Our target is a protein from Bdellovibrio that contains an Mrr domain of the type IV restriction endonuclease family, and our sequence may cover only part of it. The site combines helical surface with loops, including the C-terminal tail.

Here is the target: MVVLPLWREGLFMVQFLLSTLLSVSAAQAKDIRPLFDALADSGARYEIVGTVCEQVAKLNLEQDYPAPDYYVVTGIYYGNKKHVIGELDVVVFKSSDNKAVLVGEVKCWTNLSSARSKAMDQRQRFKAALSNGGGLIMGCTSQQTGCSFSKKNFKAVEKFVSISQDGGEKRGFDMTLGYSLEEMMVLREQLMQCQQRGECERP

And here is the starting binder, a nanobody: QVQLQESGGGLVQPGGSLRLSCAASGFTISGNALRWYRQAPGEEREFVAFISGKDGRTNYADSVKGRFTISRDNGKNTLYLQMNSLKPEDTAVYFCVATDENKRQSWGQGTQVTVSS

This is the structural model for those sequences.
């Protein structure tokens, strides 16, 4: 949408978005429109800051672990009858037996060293929960078909990975999203606004 | 392979009506979000209408609200746009857009709508 000749409404909203996009373009910005198109109807809760990065991680993992042989789930909580202990940000399952092959923690934080420490803590906490003799209750943080998991699904995980925005490799992250923190925050804002306008699927 | 085929465009006088159809093949539209966009020569594509795959909620660009109605017929695997009270400024190529179960958007090739005396 050209700002000057095609103004529809909300001049301030168009100028805000254009200013943000121009800043990203001038500073080595990557084109995030394909990500927007892929995520426009995800129905994810983009008001939660980490959600956009988890969804981009899912898209990236789907390239490496494509349907129908694999499927990727975001947001699996685990705990006991008293409370939720933690959450898995992204998990890749093999479709033939529903066993997890990859568990990922996704962090898009300004401070990447702190983010890596948090990701490692989350990994250790989950591994401890798997090793505990007690029962483990698991479910999805969003409505998803087939969200019925137990320790049995996680007995043979091949990889535990930490995932961040670009730059995290220098701080010990295993994988990066291929986009900067700024690009992820612009994408998040676009998805949130699309949901608020009613032009995208909502949670 | 996913394909979308628009039809129903043409020349119409101001104040007239047209109904656009978009037949989908290679996937089912049930449960999927569907949209119409339009593009006039030399302009960027403009959002026209949305229908949710989850609950059927609709939304429209302000410029068409009250005049256009998006609907779907899952039995015919077809998306519709009913356009009433057409104005010269509605002249454009109209595209249907569907998101499949893998959340990938597919676009039709477009159908021309011309509103002119």
């Amino acid at each position: 949408m050209v700002v000057l000749p095609l103004w529809r409404e909300g001049l301030f909203m168009v100028q805000f978005l254009l200013s943000t996009l121009l800043s990203v373009s001038a500073a080595q910005a990557k084109d995030i429109r394909p990500l927007f198109d892929a995520l426009a109807d995800s129905g994810a809760r983009y008001e939660i800051v980490g959600t956009v990065c988890e969804q981009v991680a899912k898209l990236n993992l789907e390239q490496d672990y494509p349907a129908p042989d694999y499927y990727v789930v975001t947001g699996i909580y685990y705990g006991n009858k008293k409370h939720v202990i933690g959450e898995l940000d992204v998990v890749v399952f093999k479709s033939s037996d529903n066993k997890a092959v990859l568990v990922g923690e996704v962090k898009c934080w300004t401070n990447l060293s702190s983010a890596r420490s948090k990701a490692m803590d989350q990994r250790q906490r989950f591994k401890a929960a798997l090793s505990n003799g007690g029962g483990l209750i698991m479910g999805c943080t969003s409505q998803q078909t087939g969200c019925s998991f137990s320790k049995k699904n996680f007995k043979a995980v091949e990889k535990f990975v930490s995932i961040s925005q670009d730059g995290g490799e220098k701080r010990g992250f295993d994988m990066t999203l291929g986009y900067s923190l700024e690009e992820m925050m612009v994408l998040r804002e676009q998805l949130m606004q699309c949901q608020q306008r009613g032009e995208c699927e909502r949670p | 392979q996913v394909q979308l085929q628009e039809s129903g465009g043409g020349l119409v006088q101001p104040g007239g009506s047209l109904r656009l159809s978009c037949a989908a093949s290679g996937f089912t539209i049930s449960g999927n979000a569907l949209r119409w966009y339009r593009q006039a020569p030399g302009e960027e594509r403009e959002f026209v209408a949305f229908i949710s795959g989850k609950d059927g909620r609709t939304n429209y660009a302000d410029s068409v609200k009250g005049r256009f109605t998006i609907s779907r017929d899952n039995g015919k695997n077809t998306l519709y746009l009913q356009m009433n009270s057409l104005k010269p400024e509605d002249t454009a190529v109209y595209f249907c857009v569907a998101t499949d179960e893998n959340k990938r958007q597919s676009w039709g090739q477009g159908t021309q709508v011309t509103v002119s005396s």

Numbering runs sequentially along each chain, with no antibody scheme. Nothing here is measured: every structure is a prediction, and every statement about binding is inferred from it.

At the outset, the nanobody's CDR2 and framework Phe47 lie along the target's tail, Arg197 to Arg202. CDR3 meets target Asp37 and Asp41, while CDR1 reaches both Asp41 and the tail. In each round, a script mutates the parent sequence, our best design so far. Mutated residues always belong to the nanobody, and their partners to the target.

## Round 1: Arg35 and Thr99

We begin with Arg35→Gly/Thr99→Arg. Arg35, in CDR1, forms a salt bridge with Asp41 and a hydrogen bond to the Glu199 backbone. Thr99, in CDR3, also hydrogen-bonds to Asp41.

Predicted binding is sharply reduced, and the model cannot place the nanobody reliably. An arginine at 99 apparently cannot make up for what is removed, though we cannot separate the mutations.

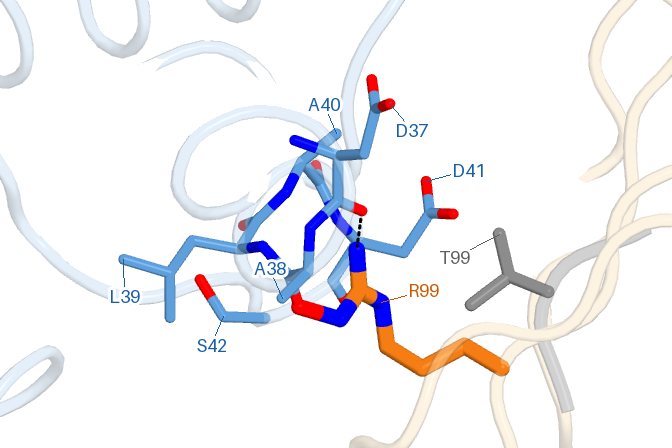
Thr99→Arg near target Asp37 to Ser42, with the old side chain gray, the new one orange and target residues blue. Here and below, any dashes link polar atoms that lie close in one sampled model; the text follows the consensus of the predictions, so the two can differ.

## Round 2: Phe50

Phe50→Tyr adds a hydroxyl to a CDR2 ring that rests against Glu199, Cys200 and Glu201.

The variant underperforms in silico. Tyrosine touches Gly198 through Cys200 and even hydrogen-bonds to Glu201, so the contacts don't explain the loss. Perhaps burying the hydroxyl costs more than its bonds repay.

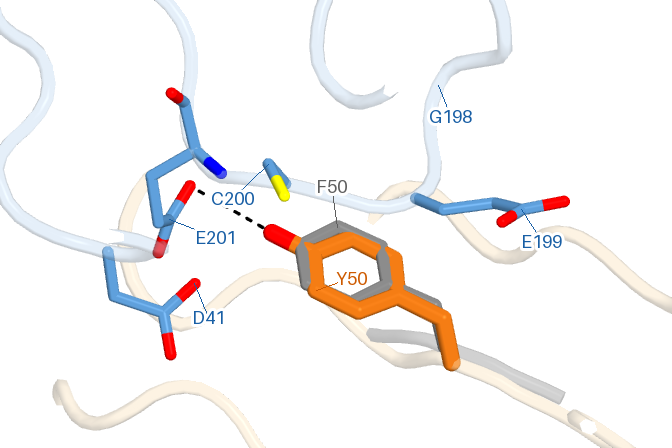
Phe50→Tyr with target Asp41 and Gly198 to Glu201.

## Round 3: Arg35 and Arg57

Next comes Arg35→Tyr/Arg57→Gly. Arg35 links Asp41 to the tail, while Arg57, in CDR2, hydrogen-bonds to the Gly198 backbone and sits near the like-charged Arg202.

We get a large predicted loss, with no dependable docking. Tyrosine cannot form the salt bridge, a plausible cause, but Arg57 is gone too.

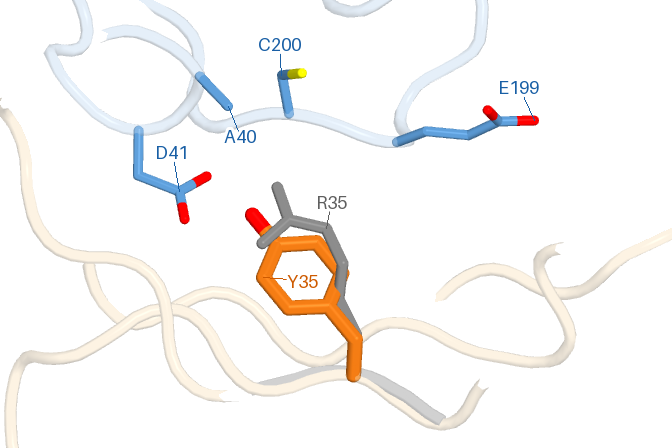
Arg35→Tyr with target Ala40, Asp41, Glu199 and Cys200.

## Round 4: Ser52 and Arg57

Ser52→Asn/Arg57→Gly pairs the same glycine with a change to the CDR2 serine that hydrogen-bonds to Glu201.

Predicted binding is essentially unchanged, and we keep the parent sequence. Asn52 only grazes Glu201, Gly57 has no lasting partner, and binder Lys54 stops leaning on Glu201. These contacts seem dispensable here, which points to position 35 as the trouble in round 3.

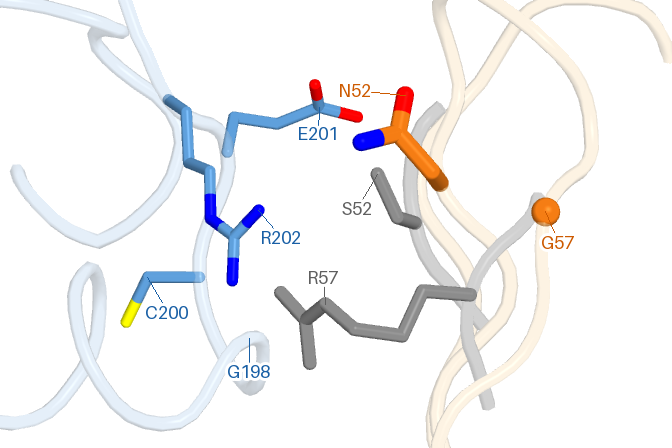
Ser52→Asn/Arg57→Gly with target Gly198, Cys200, Glu201 and Arg202.

## Round 5: Phe50

Phe50→Glu puts a carboxylate where the ring covers Glu199 to Glu201.

This is predicted to destabilize the complex severely, and no trustworthy arrangement emerges. The likely reason is that we lose a broad nonpolar surface and bring negative charge between glutamates.

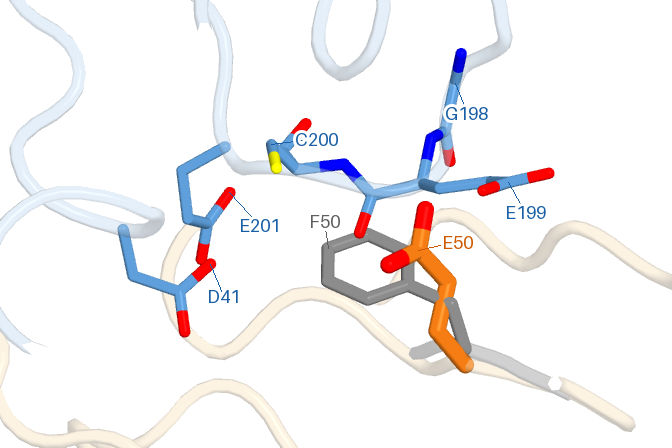
Phe50→Glu with target Asp41 and Gly198 to Glu201.

## Round 6: Ser52 and Thr99

Now take Ser52→Tyr/Thr99→Asp, replacing the small hydroxyl side chains that bond to Glu201 and Asp41, respectively.

The pair underperforms badly in silico, leaving the binding mode uncertain. Tyrosine may crowd the tail, aspartate may repel Asp41, or both.

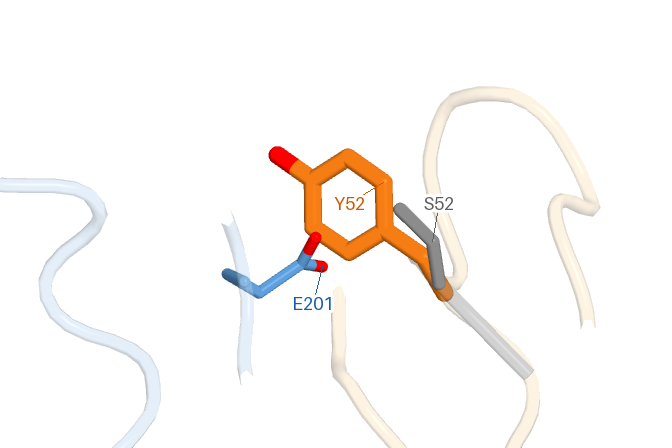
Ser52→Tyr beside target Glu201.

## Round 7: Arg35

Arg35→Leu changes only the residue that joins Asp41 to the Glu199 backbone.

The predicted loss is large, and again the model settles on no convincing complex. This time position 35 is isolated. Leucine offers neither charge nor a side-chain hydrogen-bond donor, and this acidic spot probably favors both.

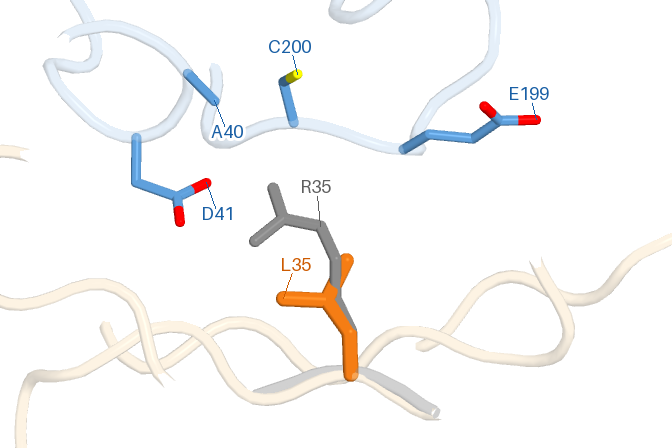
Arg35→Leu with target Ala40, Asp41, Glu199 and Cys200.

## Round 8: Glu101 and Asn102

Glu101→Gln/Asn102→Lys alters two CDR3 residues, neither in sustained contact with the target.

Predicted binding is improved, and this becomes the parent sequence. The new side chains also lack steady partners, but neighboring Lys103 now touches target Ala38. Meanwhile, Arg57 loses its bond to Gly198, and Thr99 its packing against Asp41. A more positive loop may suit the acidic site, or the loop may sit differently. Neither mutation can be credited alone.

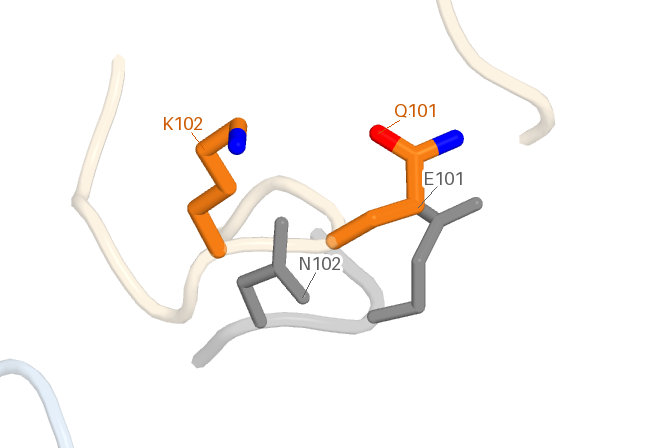
Glu101→Gln/Asn102→Lys, with no target residue close enough to be drawn.

## Round 9: Phe50 and Arg57

In Phe50→Tyr/Arg57→Pro, the ring lying on the tail changes along with an arginine that now merely sits near Arg202.

Predicted binding is greatly reduced, with no reliable placement. Tyrosine alone was less damaging in the earlier parent sequence, so proline may add harm by constraining the CDR2 backbone.

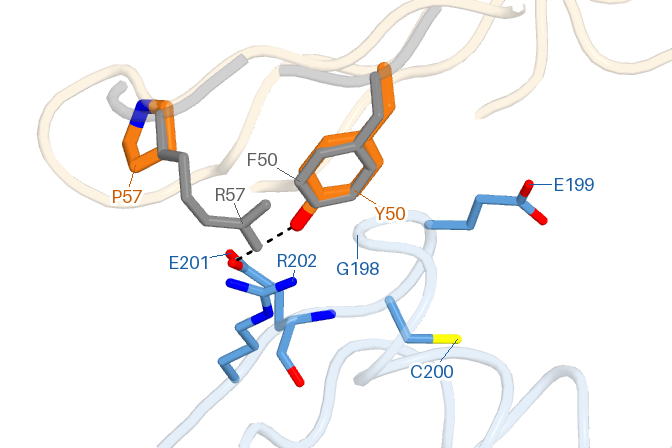
Phe50→Tyr/Arg57→Pro with target Gly198 to Arg202.

## Round 10: Arg35 and Phe50

Arg35→Tyr/Phe50→Leu replaces both Asp41's salt-bridge partner and the ring against Glu199 to Glu201.

In silico, the variant underperforms by a wide margin, and its docking is unresolved. Losing the charge and shrinking the flat surface could each loosen the hold on the tail.

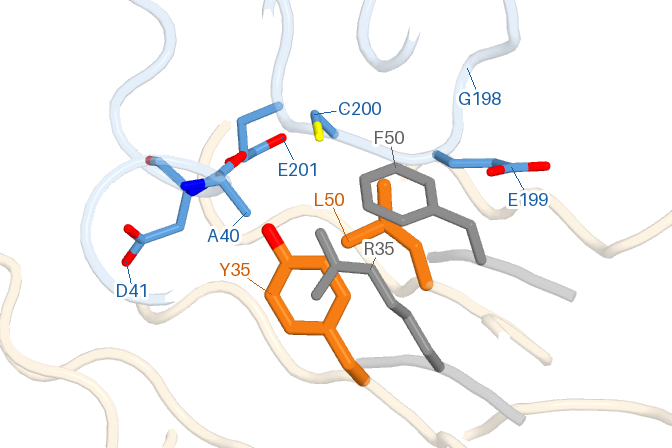
Arg35→Tyr/Phe50→Leu with target Ala40, Asp41 and Gly198 to Glu201.

## Round 11: Lys103

Consider Lys103→Tyr. This CDR3 lysine touches Ala38 and forms a salt bridge with Glu62, although target Lys58 is close by.

The result is a predicted loss. Tyrosine lies against Asp41 and Ser42 instead. Arg57 and Thr99 recover their earlier contacts, while Lys54 loses a backbone bond to Glu201. The charge pair with Glu62 seems worth more than the new packing.

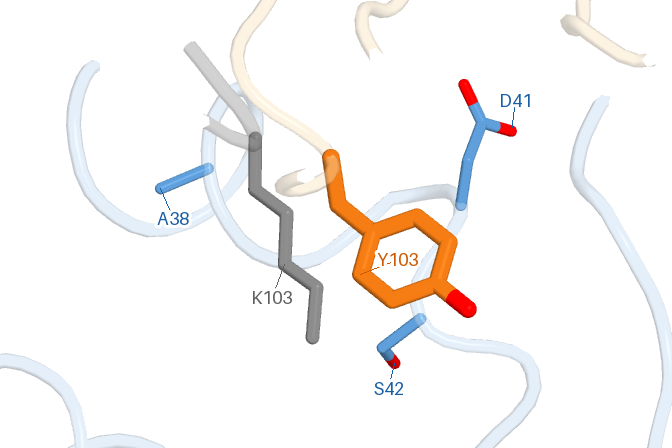
Lys103→Tyr with target Ala38, Asp41 and Ser42.

## Round 12: Phe50 and Ser52

Phe50→Leu/Ser52→Arg changes the ring along the tail and the serine bonded to Glu201.

The combination is predicted to destabilize the complex strongly. Leucine reaches only Cys200, and Arg52 ends up near the positive Arg202 instead of pairing with Glu201. Binder Ala33, Lys54 and Asn59 also lose tail contacts. A new salt bridge, binder Glu44 to target Arg33, apparently cannot compensate.

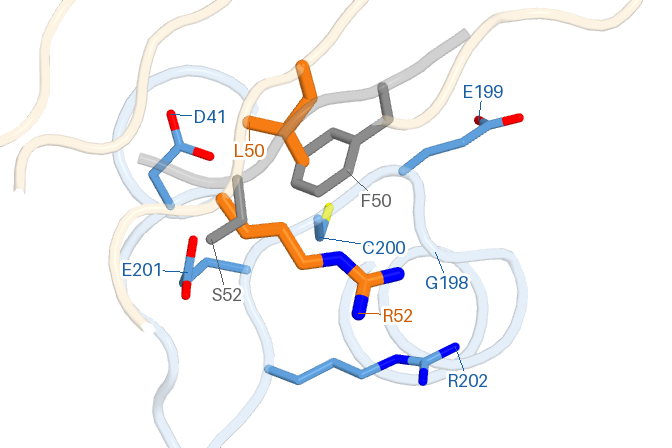
Phe50→Leu/Ser52→Arg with target Asp41 and Gly198 to Arg202.

## Round 13: Gln105

With Gln105→Arg, we change a neutral CDR3 residue that rests against Asp37.

It outperforms the parent sequence in silico and is carried forward. Arginine keeps the packing and adds a salt bridge to Asp37, while Arg57 regains its bond to Gly198. The likely benefit comes from supplying an opposite charge where a side chain already reaches an acid.

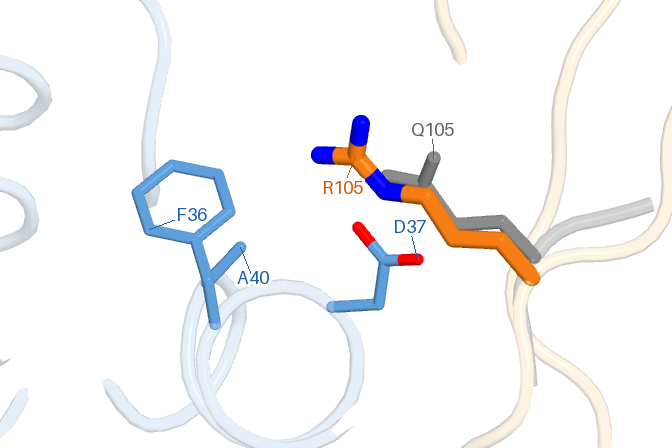
Gln105→Arg with target Phe36, Asp37 and Ala40.

## Round 14: Asn32 and Asn59

Then we have Asn32→Arg/Asn59→Thr. Asn32, in CDR1, has no steady partner. Asn59, in CDR2, hydrogen-bonds to the Arg197 backbone and touches Gly198.

This brings a predicted gain and a new parent sequence. Thr59 bonds to the Gly198 backbone instead, and Arg57 now nestles against that glycine too. Arg32 makes no lasting contact. A snugger fit, added positive charge, or both could be responsible.

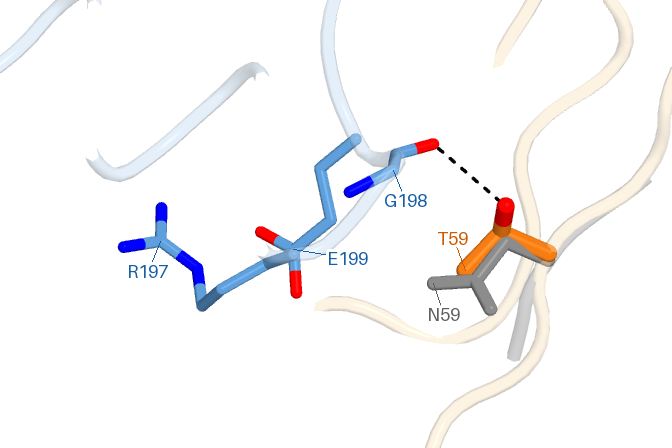
Asn59→Thr with target Arg197, Gly198 and Glu199.

## Round 15: Arg35 and Lys54

Arg35→Ser/Lys54→Tyr replaces the link between Asp41 and Glu199, plus a CDR2 lysine that lies against Glu201 and hydrogen-bonds to it and to the Arg202 backbone.

Predicted binding is reduced. Ser35 just brushes Glu199, Tyr54 hardly reaches Glu201, and Arg57 loses contacts with Gly198 and Cys200. The nanobody still docks without Arg35, perhaps because serine is small and polar, or because the mutations we have kept lend support.

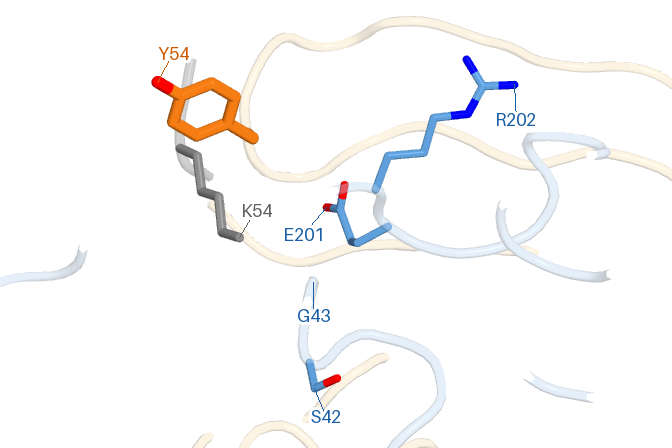
Lys54→Tyr with target Ser42, Gly43, Glu201 and Arg202.

## Round 16: Ala33

Ala33→Lys lengthens a small CDR1 side chain that touches Glu201.

Predicted binding is heavily reduced, and the model finds no credible fit. The charge looks appropriate for a glutamate, so the likely problem is lack of room.

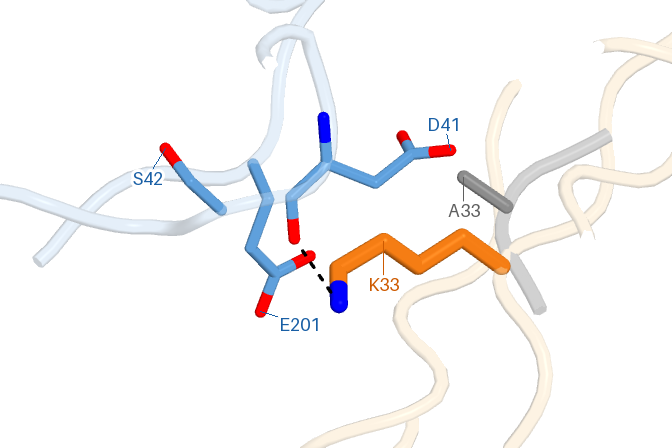
Ala33→Lys with target Asp41, Ser42 and Glu201.

## Round 17: Phe50 and Gly53

Phe50→Gly/Gly53→Pro removes the ring lying on the tail and changes a CDR2 glycine whose backbone hydrogen-bonds to Glu201.

Here the predicted loss is large, and the nanobody shifts position. Gly50 has no steady contact, and Pro53 touches Glu201 without the bond, as expected for a residue lacking a backbone NH. Arg35 gains a salt bridge to Glu201, but Lys54 lets go of that residue. Both mutations probably disturb the tail's seat.

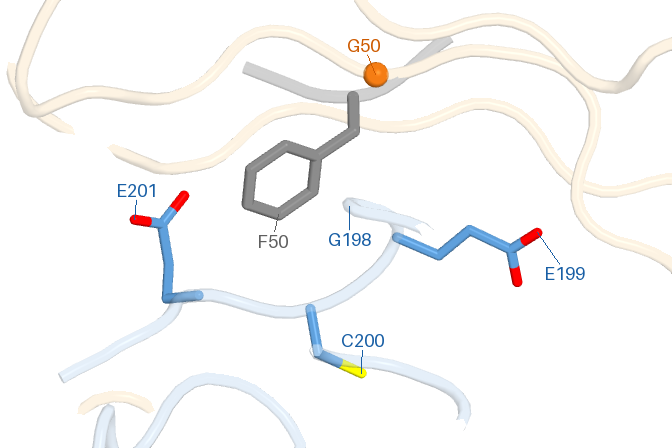
Phe50→Gly with target Gly198 to Glu201.

## Round 18: Phe50 and Gly53

Phe50→Trp/Gly53→Phe enlarges the ring against Glu199 to Glu201 and adds another at the glycine bonded to Glu201.

The variant underperforms in silico. Trp50 spans Gly198 to Glu201 and bonds to the Glu199 backbone, while Phe53 keeps the backbone bond and adds packing. However, Lys54 loses its backbone bond to Glu201, and Arg57 releases Gly198. The extra bulk may displace useful neighbors.

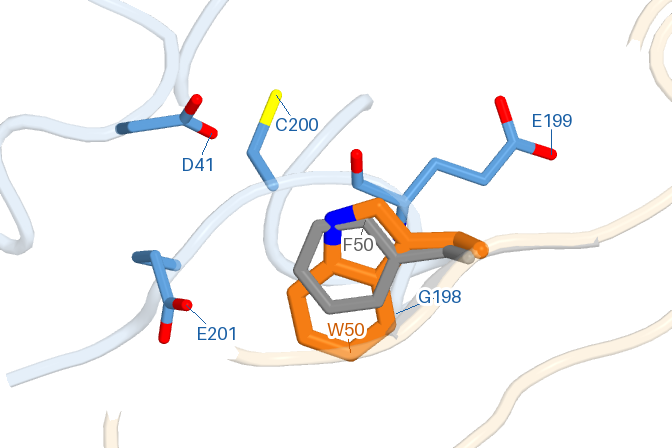
Phe50→Trp with target Asp41 and Gly198 to Glu201.

## What this target wants

Our best design is the one from round 14, carrying Asn32→Arg/Asn59→Thr/Glu101→Gln/Asn102→Lys/Gln105→Arg. It far outperforms the start in silico, and its modelled interface is confident.

Here is its sequence: QVQLQESGGGLVQPGGSLRLSCAASGFTISGRALRWYRQAPGEEREFVAFISGKDGRTTYADSVKGRFTISRDNGKNTLYLQMNSLKPEDTAVYFCVATDQKKRRSWGQGTQVTVSS

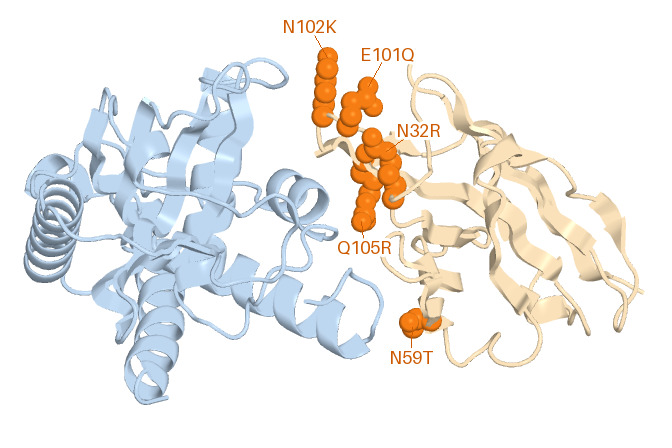
The whole final complex, with the target pale blue, the binder pale orange and side chains that differ from the start as orange spheres.

The predictions favor positive side chains that reach the target's acids: Arg35 to Asp41, Lys103 to Glu62 and Arg105 to Asp37. Extra positive charge nearby may help too, though it is never tested alone.

Along the target's tail, they favor phenylalanine at binder position 50, with Phe47 alongside. Small residues at 33, 52 and 53 appear to leave room for target Glu201, while Lys54, Arg57 and Thr59 hydrogen-bond to the tail's backbone. Ser52 and Arg57 show some tolerance for change.

The predictions argue against replacing Arg35 or Phe50, and against crowding Glu201, even with a complementary charge. With less certainty, they also disfavor proline in CDR2 and an acid facing Asp41. What fares best in these models is a close fit around the tail, with positive charge where there is room for it.